# Substitutions in an antibody against an amidase domain-containing protein

The starting design is an antibody Fv that sits across a helix and a loop of its target, an amidase domain-containing protein.

Starting design: VH: QVQLVQSGAEVKKPGASVKVSCKASGYTFTEHFMHWVRQAPGQGLEWMGNIDPEDGDTNYAEKFKNRVTMTRDTSISTAYMELSRLRSDDTAVYYCARESYYTLLGYWGQGTLVTVSS VL: DIVMTQSPLSLPVTPGEPASISCRSSQNLRYKDVPDFLEWYLQKPGQSPQLLIYKGSNRASGVPDRFSGSGSGTDFTLKISRVEAEDVGVYYCFQNRHSPGTFGQGTKVEIK

Target: MRYERRQDAAYRAGQLAVTNLQAALALAGLVLPSLSNDGPVGCRGLVRLGGCSTDLANRLAEVIAAGAHALQDR

Numbering runs sequentially along each chain. On the target helix, heavy Asp52 and Asp57 form salt bridges with Arg6, while light Tyr31, Asn96 and Arg97 hydrogen-bond to Asp8, Tyr3 and Gln7, respectively. On the target loop, light Phe37 rests against Pro40, heavy Phe33 against Cys43 and heavy Tyr102 against Leu46.

All structures and binding effects here are computed estimates awaiting experimental confirmation. Each design is compared with its parent, the best design so far.

## Heavy glutamate 99 to proline, light histidine 98 to lysine

Heavy Glu99 grazes target Val41 and Gly42, and light His98 grazes target Glu4. The predicted effect is unfavorable for binding. No reliable pose emerges. Proline may distort the heavy loop, but either substitution could be responsible.

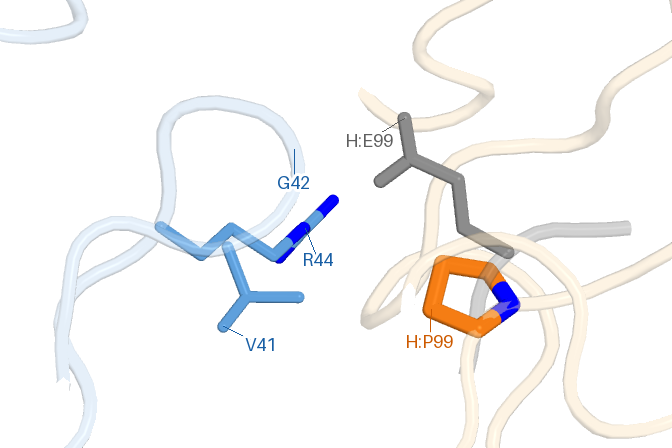
Heavy glutamate 99 (gray) to proline (orange), with target Val41, Gly42 and Arg44 in blue. The close-ups each come from a single predicted structure, whose polar contacts are dashed; a bond that most other predictions lack is treated as absent in the text.

## Heavy glutamate 31 to glutamine, light arginine 97 to tyrosine

Heavy Glu31 just reaches target Arg44, and light Arg97 hydrogen-bonds to target Gln7. With both substitutions introduced, predicted affinity falls. The pose is uncertain, though losing either charge or the Gln7 bond could matter.

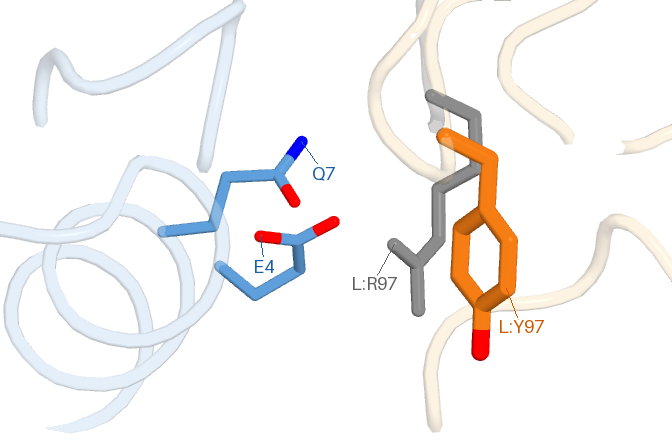
Light arginine 97 to tyrosine, with target Glu4 and Gln7.

## Heavy threonine 103 to leucine

Heavy Thr103 brushes target Val41. Calculations indicate that leucine disfavors complex formation. Without a dependable pose, the contacts offer no explanation.

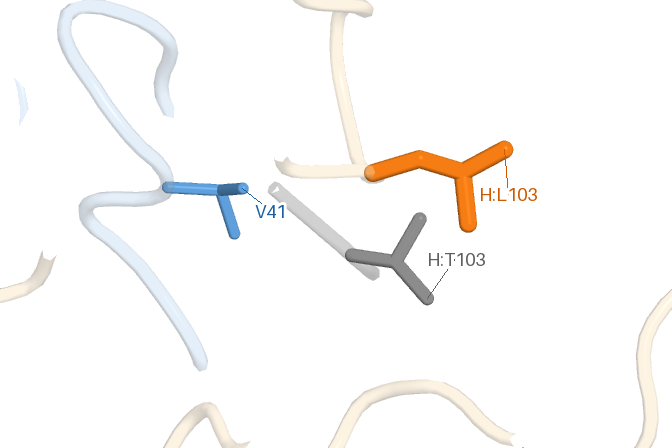
Heavy threonine 103 to leucine, beside target Val41.

## Light valine 34 to glycine

Light Val34 lies against target Tyr11 and Gly39. Relative to the parent, predicted binding is weaker. The design cannot be placed confidently, but glycine presumably gives up packing and loosens the antibody loop.

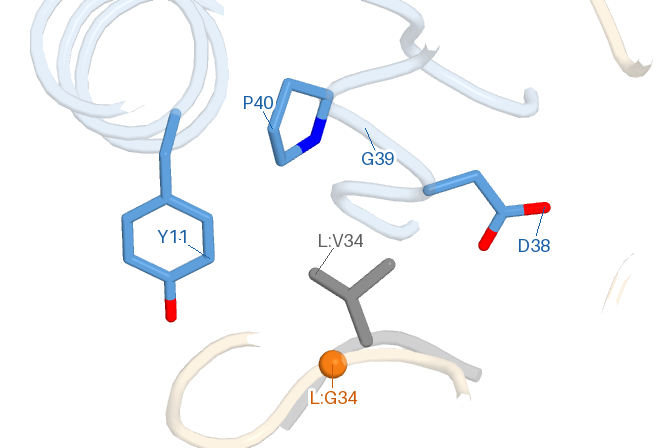
Light valine 34 to glycine, with target Tyr11, Asp38, Gly39 and Pro40.

## Heavy phenylalanine 33 to tryptophan, light valine 34 to histidine

Heavy Phe33 contacts target Cys43, and light Val34 contacts target Tyr11 and Gly39. One would expect this design to bind more tightly, and it becomes the parent.

Tryptophan covers both Cys43 and Arg44 of the target, while histidine hydrogen-bonds to the target backbone at Asp38 and Gly39, which valine's side chain cannot do. A better grip on this loop may outweigh lost helix contacts, including the salt bridge from heavy Asp52. Neither substitution can be credited alone.

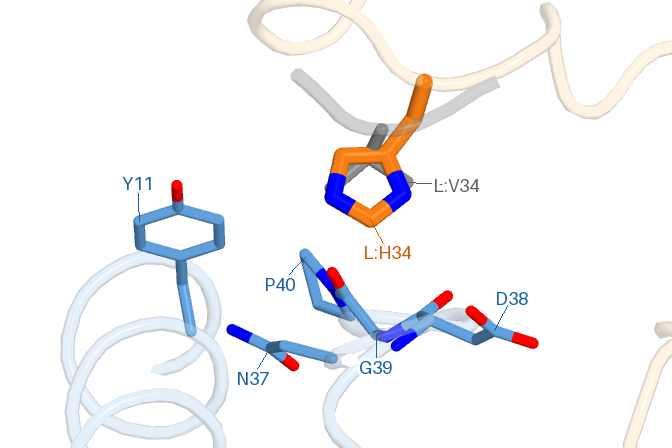
Light valine 34 to histidine, with target Tyr11 and Asn37 through Pro40.

## Light lysine 55 to tryptophan

In this parent, light Lys55 has no persistent target contact. The predicted effect is neutral for binding, so lysine stays. Tryptophan only skims target Asp38 and Val41, probably burying too little surface to help.

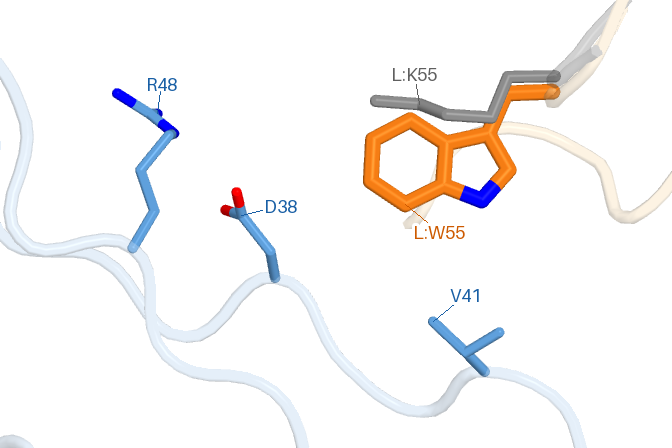
Light lysine 55 to tryptophan, with target Asp38, Val41 and Arg48.

## Heavy tyrosine 102 to phenylalanine

Heavy Tyr102 lies against target Asp38 and Leu46 and hydrogen-bonds to the aspartate. With phenylalanine introduced, predicted affinity falls sharply. No trustworthy pose results. Since only the hydroxyl is removed, its bond to Asp38 is probably an anchor.

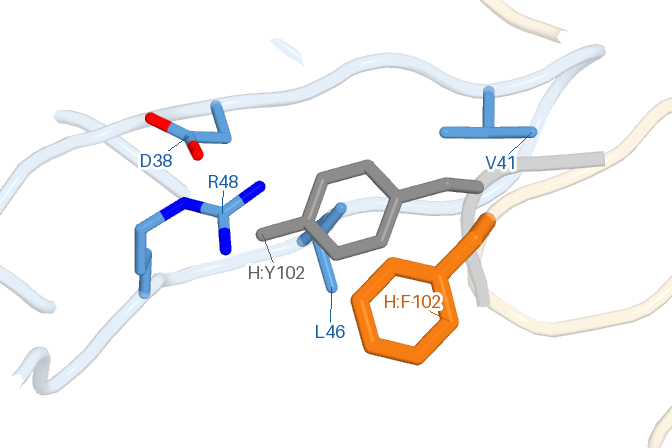
Heavy tyrosine 102 to phenylalanine, with target Asp38, Val41, Leu46 and Arg48.

## Heavy tyrosine 101 to aspartate

Heavy Tyr101 touches target Leu46 and makes a backbone hydrogen bond with target Arg44. Calculations indicate that aspartate favors complex formation, and it is carried forward.

Both contacts persist, and light His98 gains a hydrogen bond to target Glu4. The ring appears dispensable, and a negative charge may suit the nearby arginine, although no new salt bridge appears.

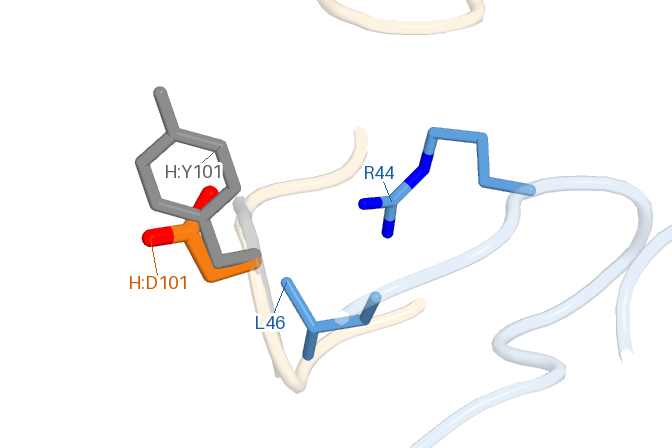
Heavy tyrosine 101 to aspartate, with target Arg44 and Leu46.

## Light tyrosine 31 to asparagine

Light Tyr31 hydrogen-bonds to target Asp8 and nestles against target Tyr11 and Pro40. Against the parent, modelled binding is far weaker. Asparagine holds no steady contact, and several heavy-chain contacts with target Arg44 disappear. It is probably too small to bridge helix and loop.

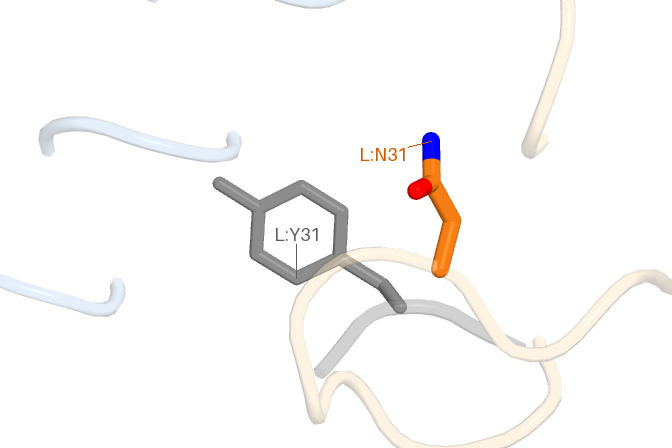
Light tyrosine 31 to asparagine, with the parent laid onto the new pose and no target residue close enough to draw.

## Light tyrosine 31 to leucine

The parent retains light Tyr31 against target Asp8, Tyr11 and Pro40. One would expect the leucine design to bind much more weakly. Leucine touches all three but cannot hydrogen-bond to Asp8, and heavy-chain bonds to target Asp38 and Arg44 are lost. Hydrophobic contact alone seems insufficient here.

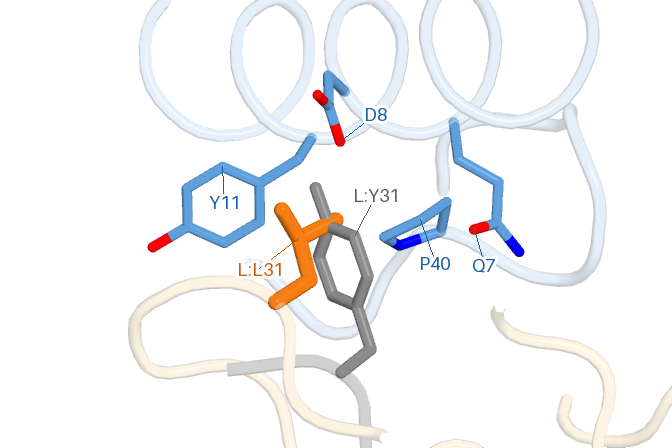
Light tyrosine 31 to leucine, with target Gln7, Asp8, Tyr11 and Pro40.

## Heavy tyrosine 102 to phenylalanine, light tyrosine 31 to isoleucine

These tyrosines hydrogen-bond to target Asp38 and Asp8, respectively. The predicted effect is strongly unfavorable for binding. The pose is unresolved, but both hydroxyls are gone, and the result agrees with the single substitutions at these positions.

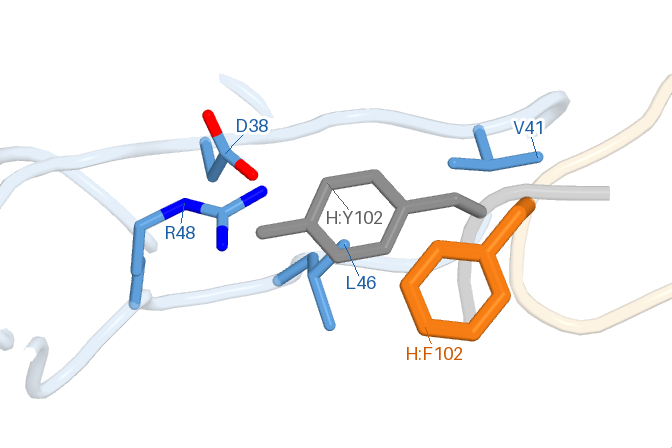
Heavy tyrosine 102 to phenylalanine, near target Asp38, Val41, Leu46 and Arg48.

## Heavy glutamate 99 to aspartate, light histidine 98 to phenylalanine

Heavy Glu99 now forms a salt bridge with target Arg44, and light His98 hydrogen-bonds to target Glu4. With both replaced, computed affinity drops steeply. There is no reliable pose to inspect. Aspartate may be too short for the bridge, and phenylalanine lacks histidine's polar nitrogens, but their effects cannot be separated.

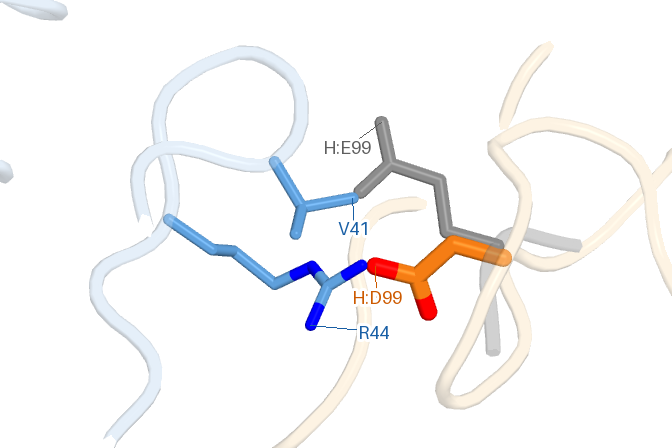
Heavy glutamate 99 to aspartate, laid onto the parent's pose, with target Val41 and Arg44.

## Light asparagine 96 to tryptophan, light glycine 101 to leucine

Light Asn96 hydrogen-bonds to target Tyr3, while light Gly101 makes no lasting contact. Calculations indicate that the pair favors complex formation, and this design becomes the parent.

Tryptophan spreads over target Pro40, Val41 and Gly42 and makes backbone hydrogen bonds with target Tyr3 and Gln7. Leucine also meets Tyr3. The larger side chains plausibly fill unused space, though their individual contributions are unknown.

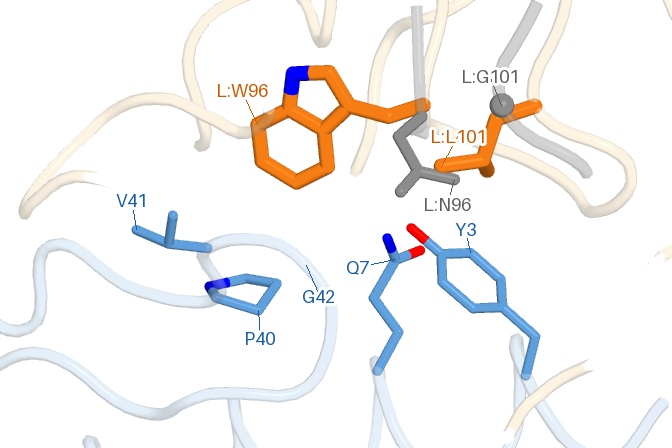
Light asparagine 96 to tryptophan and glycine 101 to leucine, with target Tyr3, Gln7 and Pro40 through Gly42.

## Light tyrosine 31 to leucine, light arginine 97 to glutamate

Light Tyr31 hydrogen-bonds to target Asp8, and light Arg97 to target Gln7. Compared with the parent, predicted binding is far weaker. Leucine has no stable contact, and glutamate scarcely reaches Gln7. Losing tyrosine may be explanation enough, though target Glu4 and Asp8 could also repel the new acid.

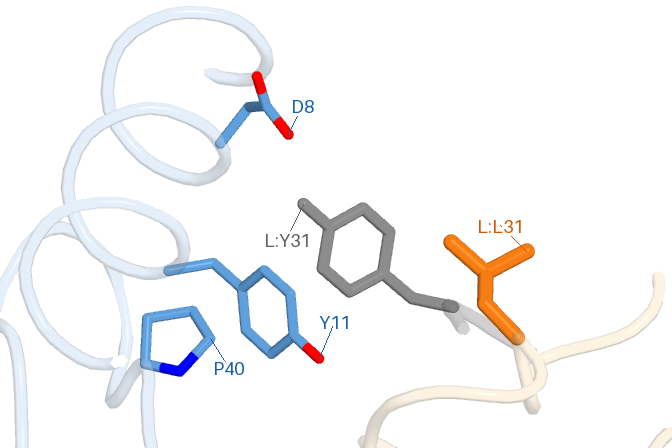
Light tyrosine 31 to leucine, with target Asp8, Tyr11 and Pro40.

## Heavy glutamate 31 to aspartate

Heavy Glu31 has only glancing contact with target Arg44. One would expect this design to bind about as tightly as the parent, which is retained. Aspartate makes the same marginal contact, suggesting that length matters little here.

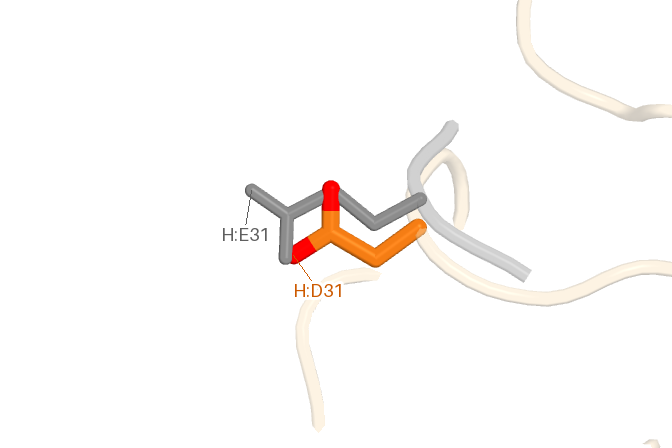
Heavy glutamate 31 to aspartate, with no target residue close enough to draw.

## Heavy aspartate 101 to asparagine, light leucine 101 to phenylalanine

Heavy Asp101 makes a backbone hydrogen bond with target Arg44, and light Leu101 rests on target Tyr3. With these substitutions introduced, predicted affinity falls. Phenylalanine still meets Tyr3, but asparagine loses the backbone bond. Removing the charge may shift the heavy loop, although the bulkier phenylalanine could also contribute.

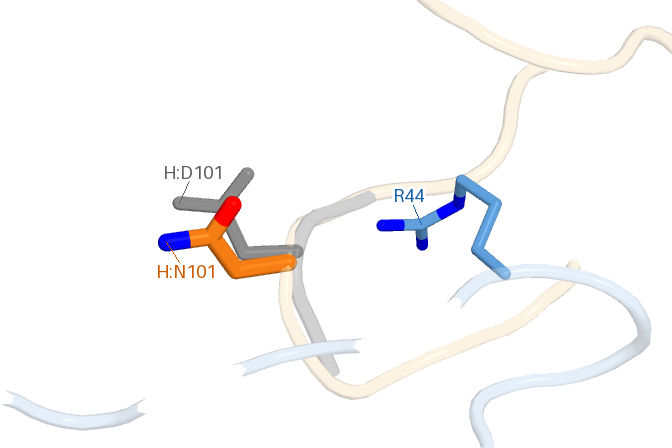
Heavy aspartate 101 to asparagine, beside target Arg44.

## The resulting design and what the target wants

The best design combines heavy phenylalanine 33 to tryptophan and tyrosine 101 to aspartate with light valine 34 to histidine, asparagine 96 to tryptophan and glycine 101 to leucine. It is predicted to bind far better than the start, with moderate confidence in the modelled interface.

Final design: VH: QVQLVQSGAEVKKPGASVKVSCKASGYTFTEHWMHWVRQAPGQGLEWMGNIDPEDGDTNYAEKFKNRVTMTRDTSISTAYMELSRLRSDDTAVYYCARESDYTLLGYWGQGTLVTVSS VL: DIVMTQSPLSLPVTPGEPASISCRSSQNLRYKDHPDFLEWYLQKPGQSPQLLIYKGSNRASGVPDRFSGSGSGTDFTLKISRVEAEDVGVYYCFQWRHSPLTFGQGTKVEIK

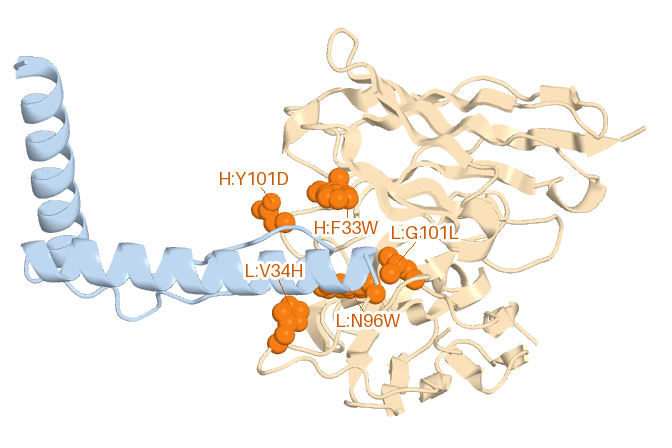
The final complex, with the target pale blue, the antibody pale orange and side chains that differ from the start as orange spheres.

The predictions favor tyrosines at light 31 and heavy 102, each combining ring packing with a hydrogen bond to a target aspartate. They favor acidic residues facing the target's arginines: heavy Asp57 pairs with Arg2 and Arg6, and heavy Glu99 and Asp101 engage Arg44. Light Arg97 and His98 supply polar partners for target Gln7 and Glu4.

Larger side chains are favored in two pairs: heavy Trp33 with light His34 along the target loop, and light Trp96 with light Leu101 between that loop and target Tyr3. The predictions argue most clearly against replacing either anchoring tyrosine, and also against glycine at light 34, leucine at heavy 103 and disturbing heavy Glu99 and light His98 together.